Biochemist: The target is immunity protein 8 of a Deinococcus polymorphic toxin system: MIAELKLISLADHSSFESFVPEYPLDFGVDLRLYIGEVGGDASDSFSLTVCSPDWLRRECASQGFVWRWDLLIVEEFNRVEIVQVLQRMVSRCVGETWDIVVAQLARRMQWEFDTYA

The starting binder is an antibody Fv: VH: EVQLVESGGGLVQPGGSLRLSCAASGFTFGKYEMNWVRQAPGKGLEWVGEIESKSFDYTTHYAESVKGRFTISRDDSKNSLYLQMNSLKTEDTAVYYCARYHPLSSPKLTEEEYEMPWGQGTTVTVSS VL: DIVMTQTPLSLSVTPGQPASISCKSSQSLVFLNIDNNLNWVLQKPGQSPQRLIYEVSKRESGVPDRFSGSGSGTDFTLKISRVEAEDVGVYYCMQTLYFLTFGQGTKLEIK

Where do they meet?

Structural biologist: Mainly along a target helix. The heavy chain surrounds target R88 and R92 with glutamates and reaches E81, Q84 and V85 with CDR-H3. Light CDR-L1 covers target V83 and the strand carrying L5 and I8. I call binder residues heavy or light, numbered sequentially along each chain. All structures and outcomes here are predictions, and real binding may differ.

Biochemist: Taking the best design so far as the baseline, is heavy Y101R predicted to bind tighter or looser?

Structural biologist: Neither; predicted affinity is about the same. Heavy Y101 in CDR-H3 rests against target R88, whereas arginine puts a positive charge near target R88 and R92. That looks unfavorable, so the contacts don't explain the tolerance. Tyrosine stays.

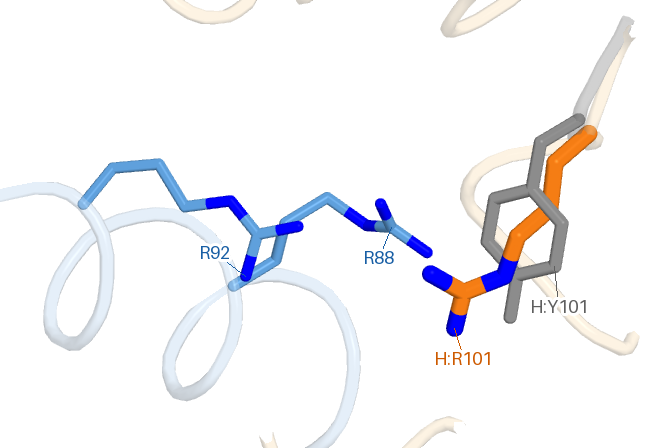
Heavy Y101R beside target R88 and R92, with the old side chain gray, the new one orange and target residues blue. Throughout, dashed lines are the polar contacts of just the one model drawn; only those that persist from model to model count as bonds in the text.

Biochemist: Would light L32E/N33S make the binder better?

Structural biologist: Probably, yes, and it becomes the baseline. In CDR-L1, light L32 lies against target L5, I8 and V83. Glutamate keeps the latter two, hydrogen-bonds to the backbone of target I8, and bonds through its own backbone to target R79. Light S33, like the asparagine, hydrogen-bonds to target E17. The added bonds may help, but neither mutation can take sole credit.

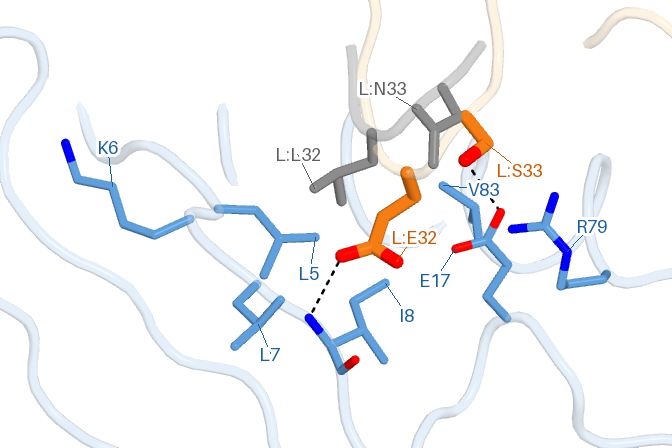
Light L32E/N33S with target L5, I8, E17, R79 and V83.

Biochemist: Should heavy P107S weaken or strengthen the modelled grip?

Structural biologist: The modelled grip is essentially unchanged. This CDR-H3 proline only grazes target N78 and E81, and serine grazes just the latter. Heavy S105 gains a hydrogen bond to target Q84 without evident benefit, so proline stays.

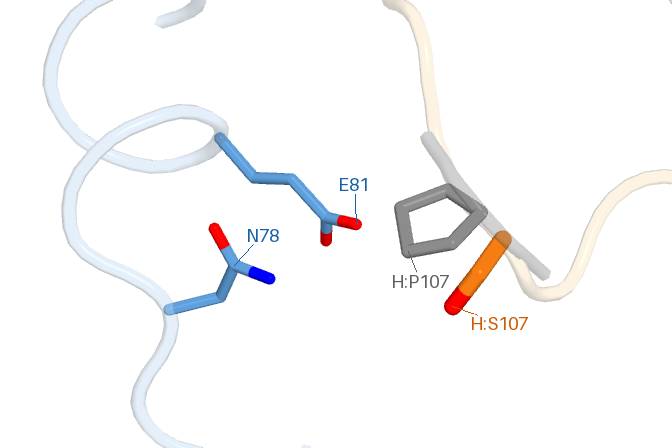
Heavy P107S near target N78 and E81.

Biochemist: Is light E32M expected to compromise the hold?

Structural biologist: No, the predicted hold stays about the same. Methionine trades glutamate's hydrogen bonds for broader packing along target L5 through I8, still touching target V83. Polar and nonpolar contacts seem to serve comparably here. The baseline keeps glutamate.

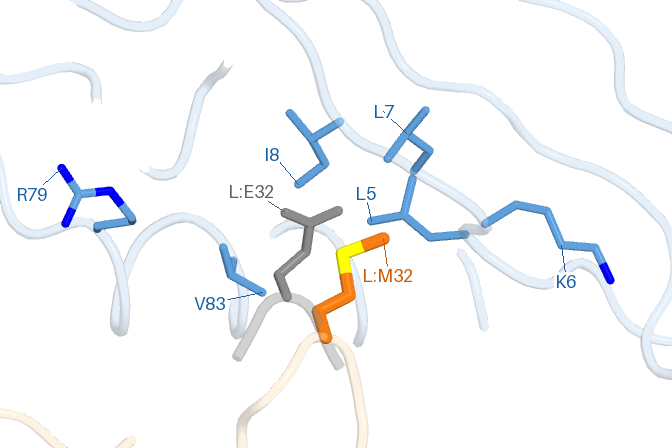
Light E32M with target L5 through I8, R79 and V83.

Biochemist: Is the heavy E50M mutant a tighter or looser binder in the prediction?

Structural biologist: Neither; its computed affinity is close to the baseline's, and it isn't kept. Heavy E50 in CDR-H2 forms a salt bridge with target R92, which methionine hardly reaches. Perhaps heavy E52, pairing with the same arginine, covers the loss.

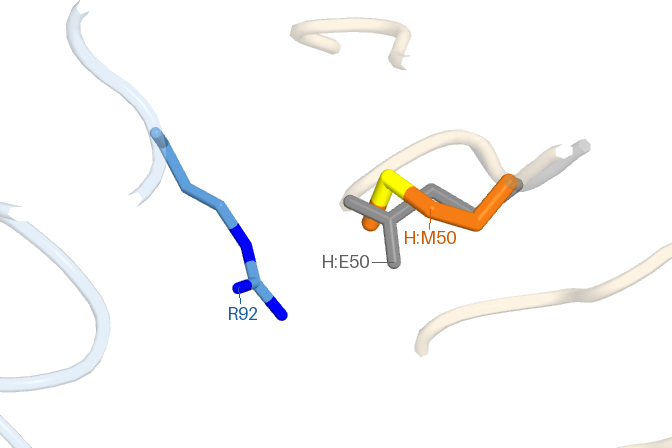
Heavy E50M beside target R92.

Biochemist: Would heavy P107S/K108E improve the binder?

Structural biologist: Probably not; it looks unchanged, so the baseline stands. Heavy S107 again just brushes target E81. Heavy K108 has a salt bridge to target E76, while glutamate finds no lasting partner, suggesting this stretch of CDR-H3 contributes little.

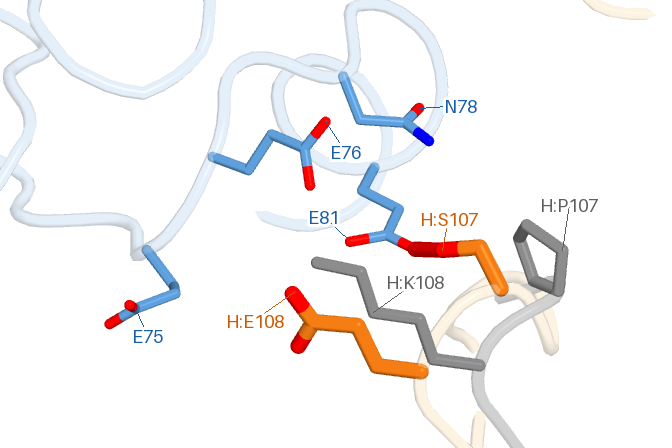
Heavy P107S/K108E with target E75, E76, N78 and E81.

Biochemist: Does heavy F56M/light N36L strengthen or weaken the predicted grip?

Structural biologist: It is predicted to do neither, and both are left behind. Heavy F56 in CDR-H2 contacts target R88 and M89; methionine keeps only the latter, while heavy E50 gains a salt bridge to target R88, possibly compensating. Light position 36 skims target V80 and Q84 with either side chain.

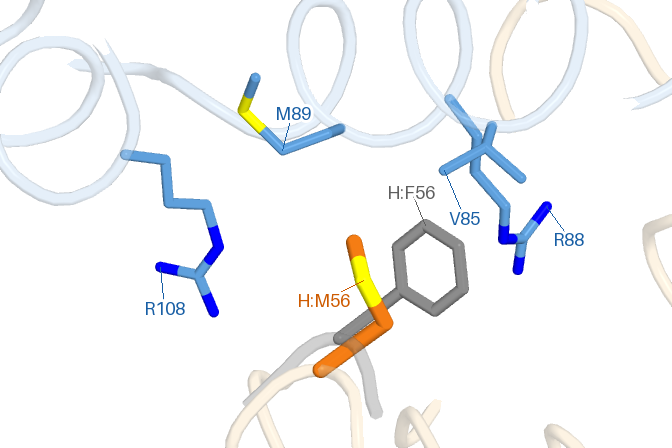
Heavy F56M with target V85, R88, M89 and R108.

Biochemist: Would heavy P103F be expected to compromise the hold?

Structural biologist: Unlikely; the hold is predicted to tighten. Proline at this CDR-H3 position touches only target R88, whereas phenylalanine spreads over target Q84, V85 and R88. Heavy L104 also gains contact with target E81. Covering more helix plausibly outweighs some packing lost at heavy H61 and light E32. This is the new baseline.

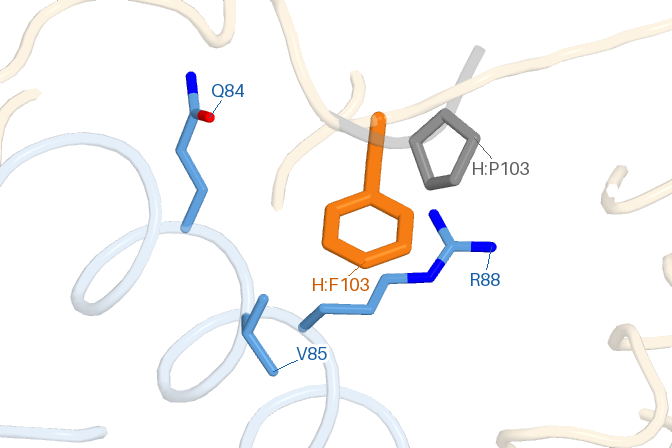
Heavy P103F with target Q84, V85 and R88.

Biochemist: Against that baseline, is light F99Y computed to be tighter or looser?

Structural biologist: Looser, by prediction, so phenylalanine stays. Light F99 in CDR-L3 sits against target R92 and V94, and tyrosine loses the valine. Light L97 also stops packing against target Q87. The added hydroxyl may fit poorly beside this partly nonpolar patch.

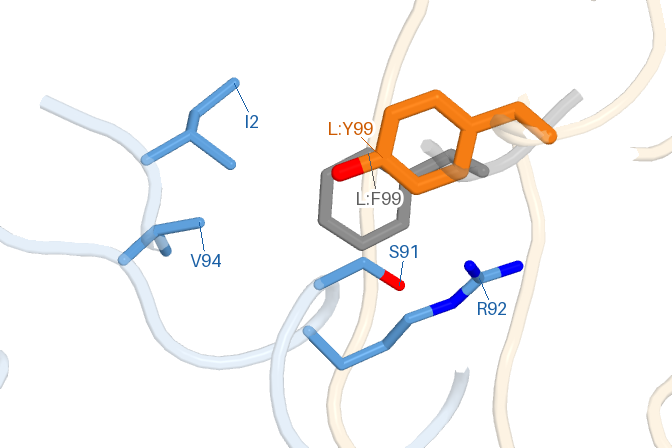
Light F99Y with target I2, S91, R92 and V94.

Biochemist: Would heavy E52D/P107E make a better binder?

Structural biologist: Probably not; it looks much the same and isn't adopted. Heavy E52 in CDR-H2 bridges target R88 and R92, but the shorter aspartate reaches only the first. Heavy E107 makes no stable contact, and heavy K108 switches its salt bridge from target E76 to E81.

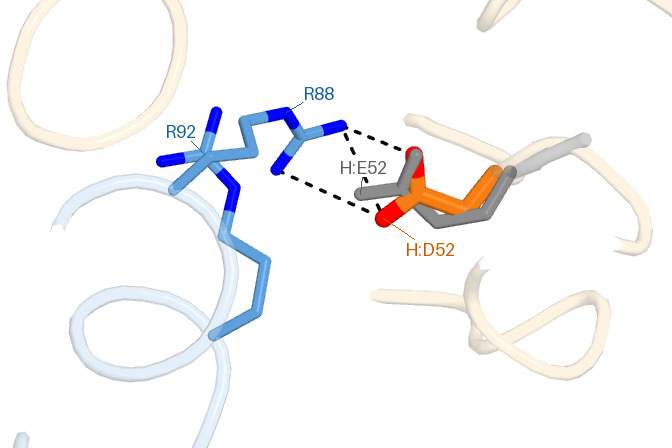
Heavy E52D beside target R88 and R92.

Biochemist: What about heavy F103M/light F99M: a weaker or stronger modelled grip?

Structural biologist: Weaker, as modelled, so both rings stay. Heavy M103 keeps target V85 and R88 but loses Q84; light M99 keeps target R92 but loses V94. Flexible methionines may cover these surfaces less well than flat rings, though the blame can't be divided between them.

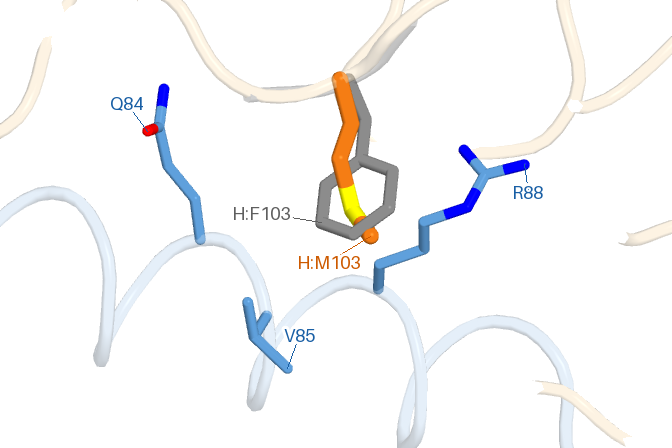
Heavy F103M with target Q84, V85 and R88.

Biochemist: Is heavy F103S likely to compromise the predicted hold?

Structural biologist: Yes, the hold is expected to loosen, and the baseline stands. Serine hydrogen-bonds to target R88 and, through its backbone, to target Q84, but the ring's packing across the helix is gone. This single mutation suggests that those bonds can't replace broad surface contact here.

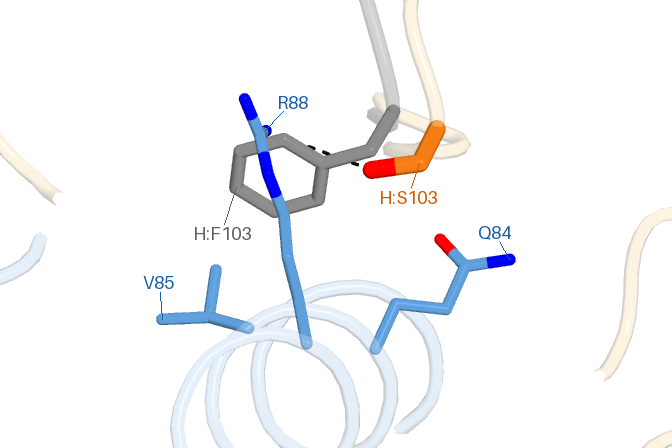
Heavy F103S with target Q84, V85 and R88.

Biochemist: Is heavy H102N predicted to be tighter or looser?

Structural biologist: Neither; expected affinity roughly matches the baseline. Although it adjoins heavy F103, this position makes no persistent target contact as histidine or asparagine, which probably explains the indifference. Histidine stays.

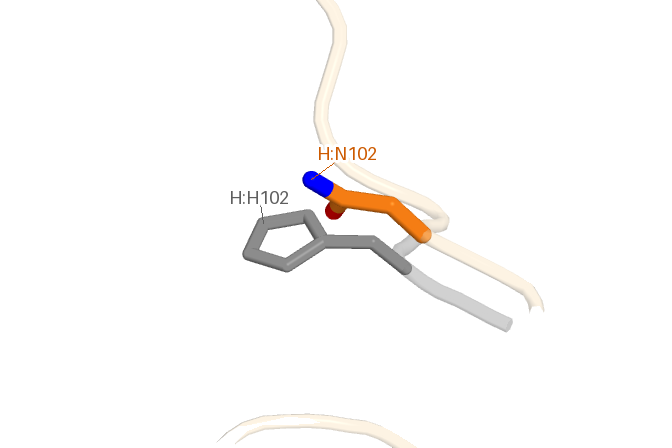
Heavy H102N, with no target residue near enough to draw.

Biochemist: Would heavy E33W/light S33R improve things?

Structural biologist: Probably not; it looks worse and is dropped. Heavy E33 in CDR-H1 packs against target R88 and pairs with its charge, while tryptophan leans on target R92 instead. Target R88 also loses its salt bridge to heavy E52 and its packing with heavy F56. Light R33 replaces a hydrogen bond to target E17 with a salt bridge. Disruption around target R88 seems the likelier cause, but neither mutation appears alone.

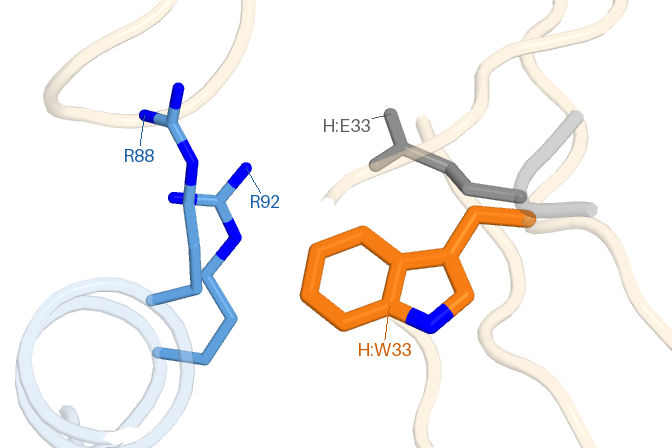
Heavy E33W beside target R88 and R92.

Biochemist: Does light F31V weaken or strengthen the computed grip?

Structural biologist: It is predicted to strengthen it, making a new baseline. Light F31 in CDR-L1 touches target L5 through I8, V83 and Q87; valine keeps only the last two. However, light E32 now packs against target L7, I8 and V83 and no longer sits near the like charge of target E17. The smaller side chain may give its neighbor room to settle.

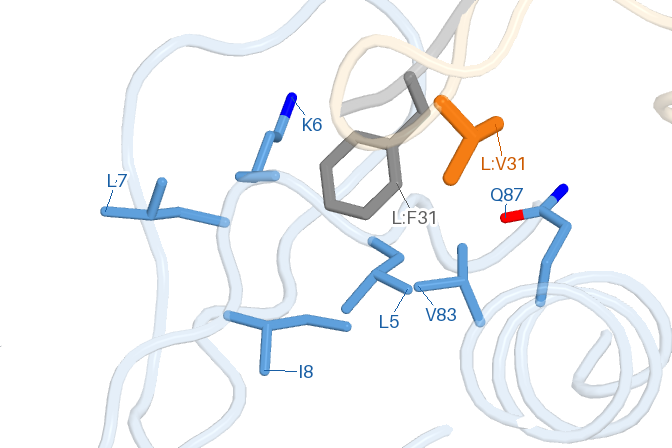
Light F31V with target L5 through I8, V83 and Q87.

Biochemist: Which design is best overall?

Structural biologist: The one carrying heavy P103F and light F31V/L32E/N33S. It is predicted to be far better than the start, with a confidently modelled interface: VH: EVQLVESGGGLVQPGGSLRLSCAASGFTFGKYEMNWVRQAPGKGLEWVGEIESKSFDYTTHYAESVKGRFTISRDDSKNSLYLQMNSLKTEDTAVYYCARYHFLSSPKLTEEEYEMPWGQGTTVTVSS VL: DIVMTQTPLSLSVTPGQPASISCKSSQSLVVESIDNNLNWVLQKPGQSPQRLIYEVSKRESGVPDRFSGSGSGTDFTLKISRVEAEDVGVYYCMQTLYFLTFGQGTKLEIK

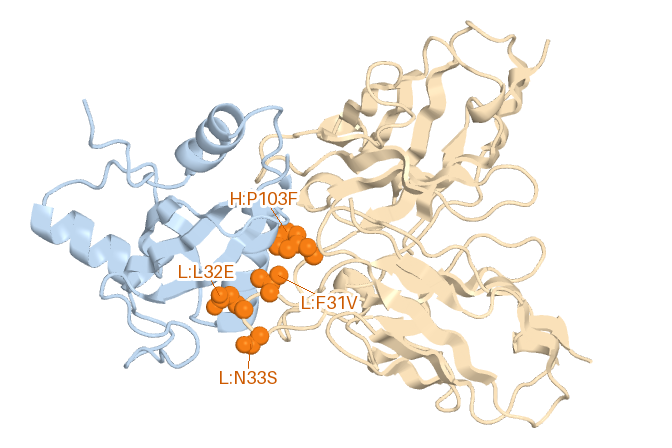
The final complex, target pale blue and binder pale orange, with side chains that differ from the start as orange spheres.

Biochemist: So what does this target want from a binder?

Structural biologist: The predictions favor phenylalanine at heavy 103, across target Q84, V85 and R88, and at light 99, against target R92. They retain acidic residues at heavy 33, 50 and 52 around those arginines, although a single salt bridge to target R92 appears dispensable. In CDR-L1 they favor compact valine at light 31, with light 32 reaching the target's strand, where glutamate and methionine fare alike, and serine at light 33 bonding to target E17. Heavy 102, 107 and 108 look tolerant.

They argue against serine at heavy 103, tyrosine at light 99, methionine at both together, and tryptophan at heavy 33 combined with arginine at light 33.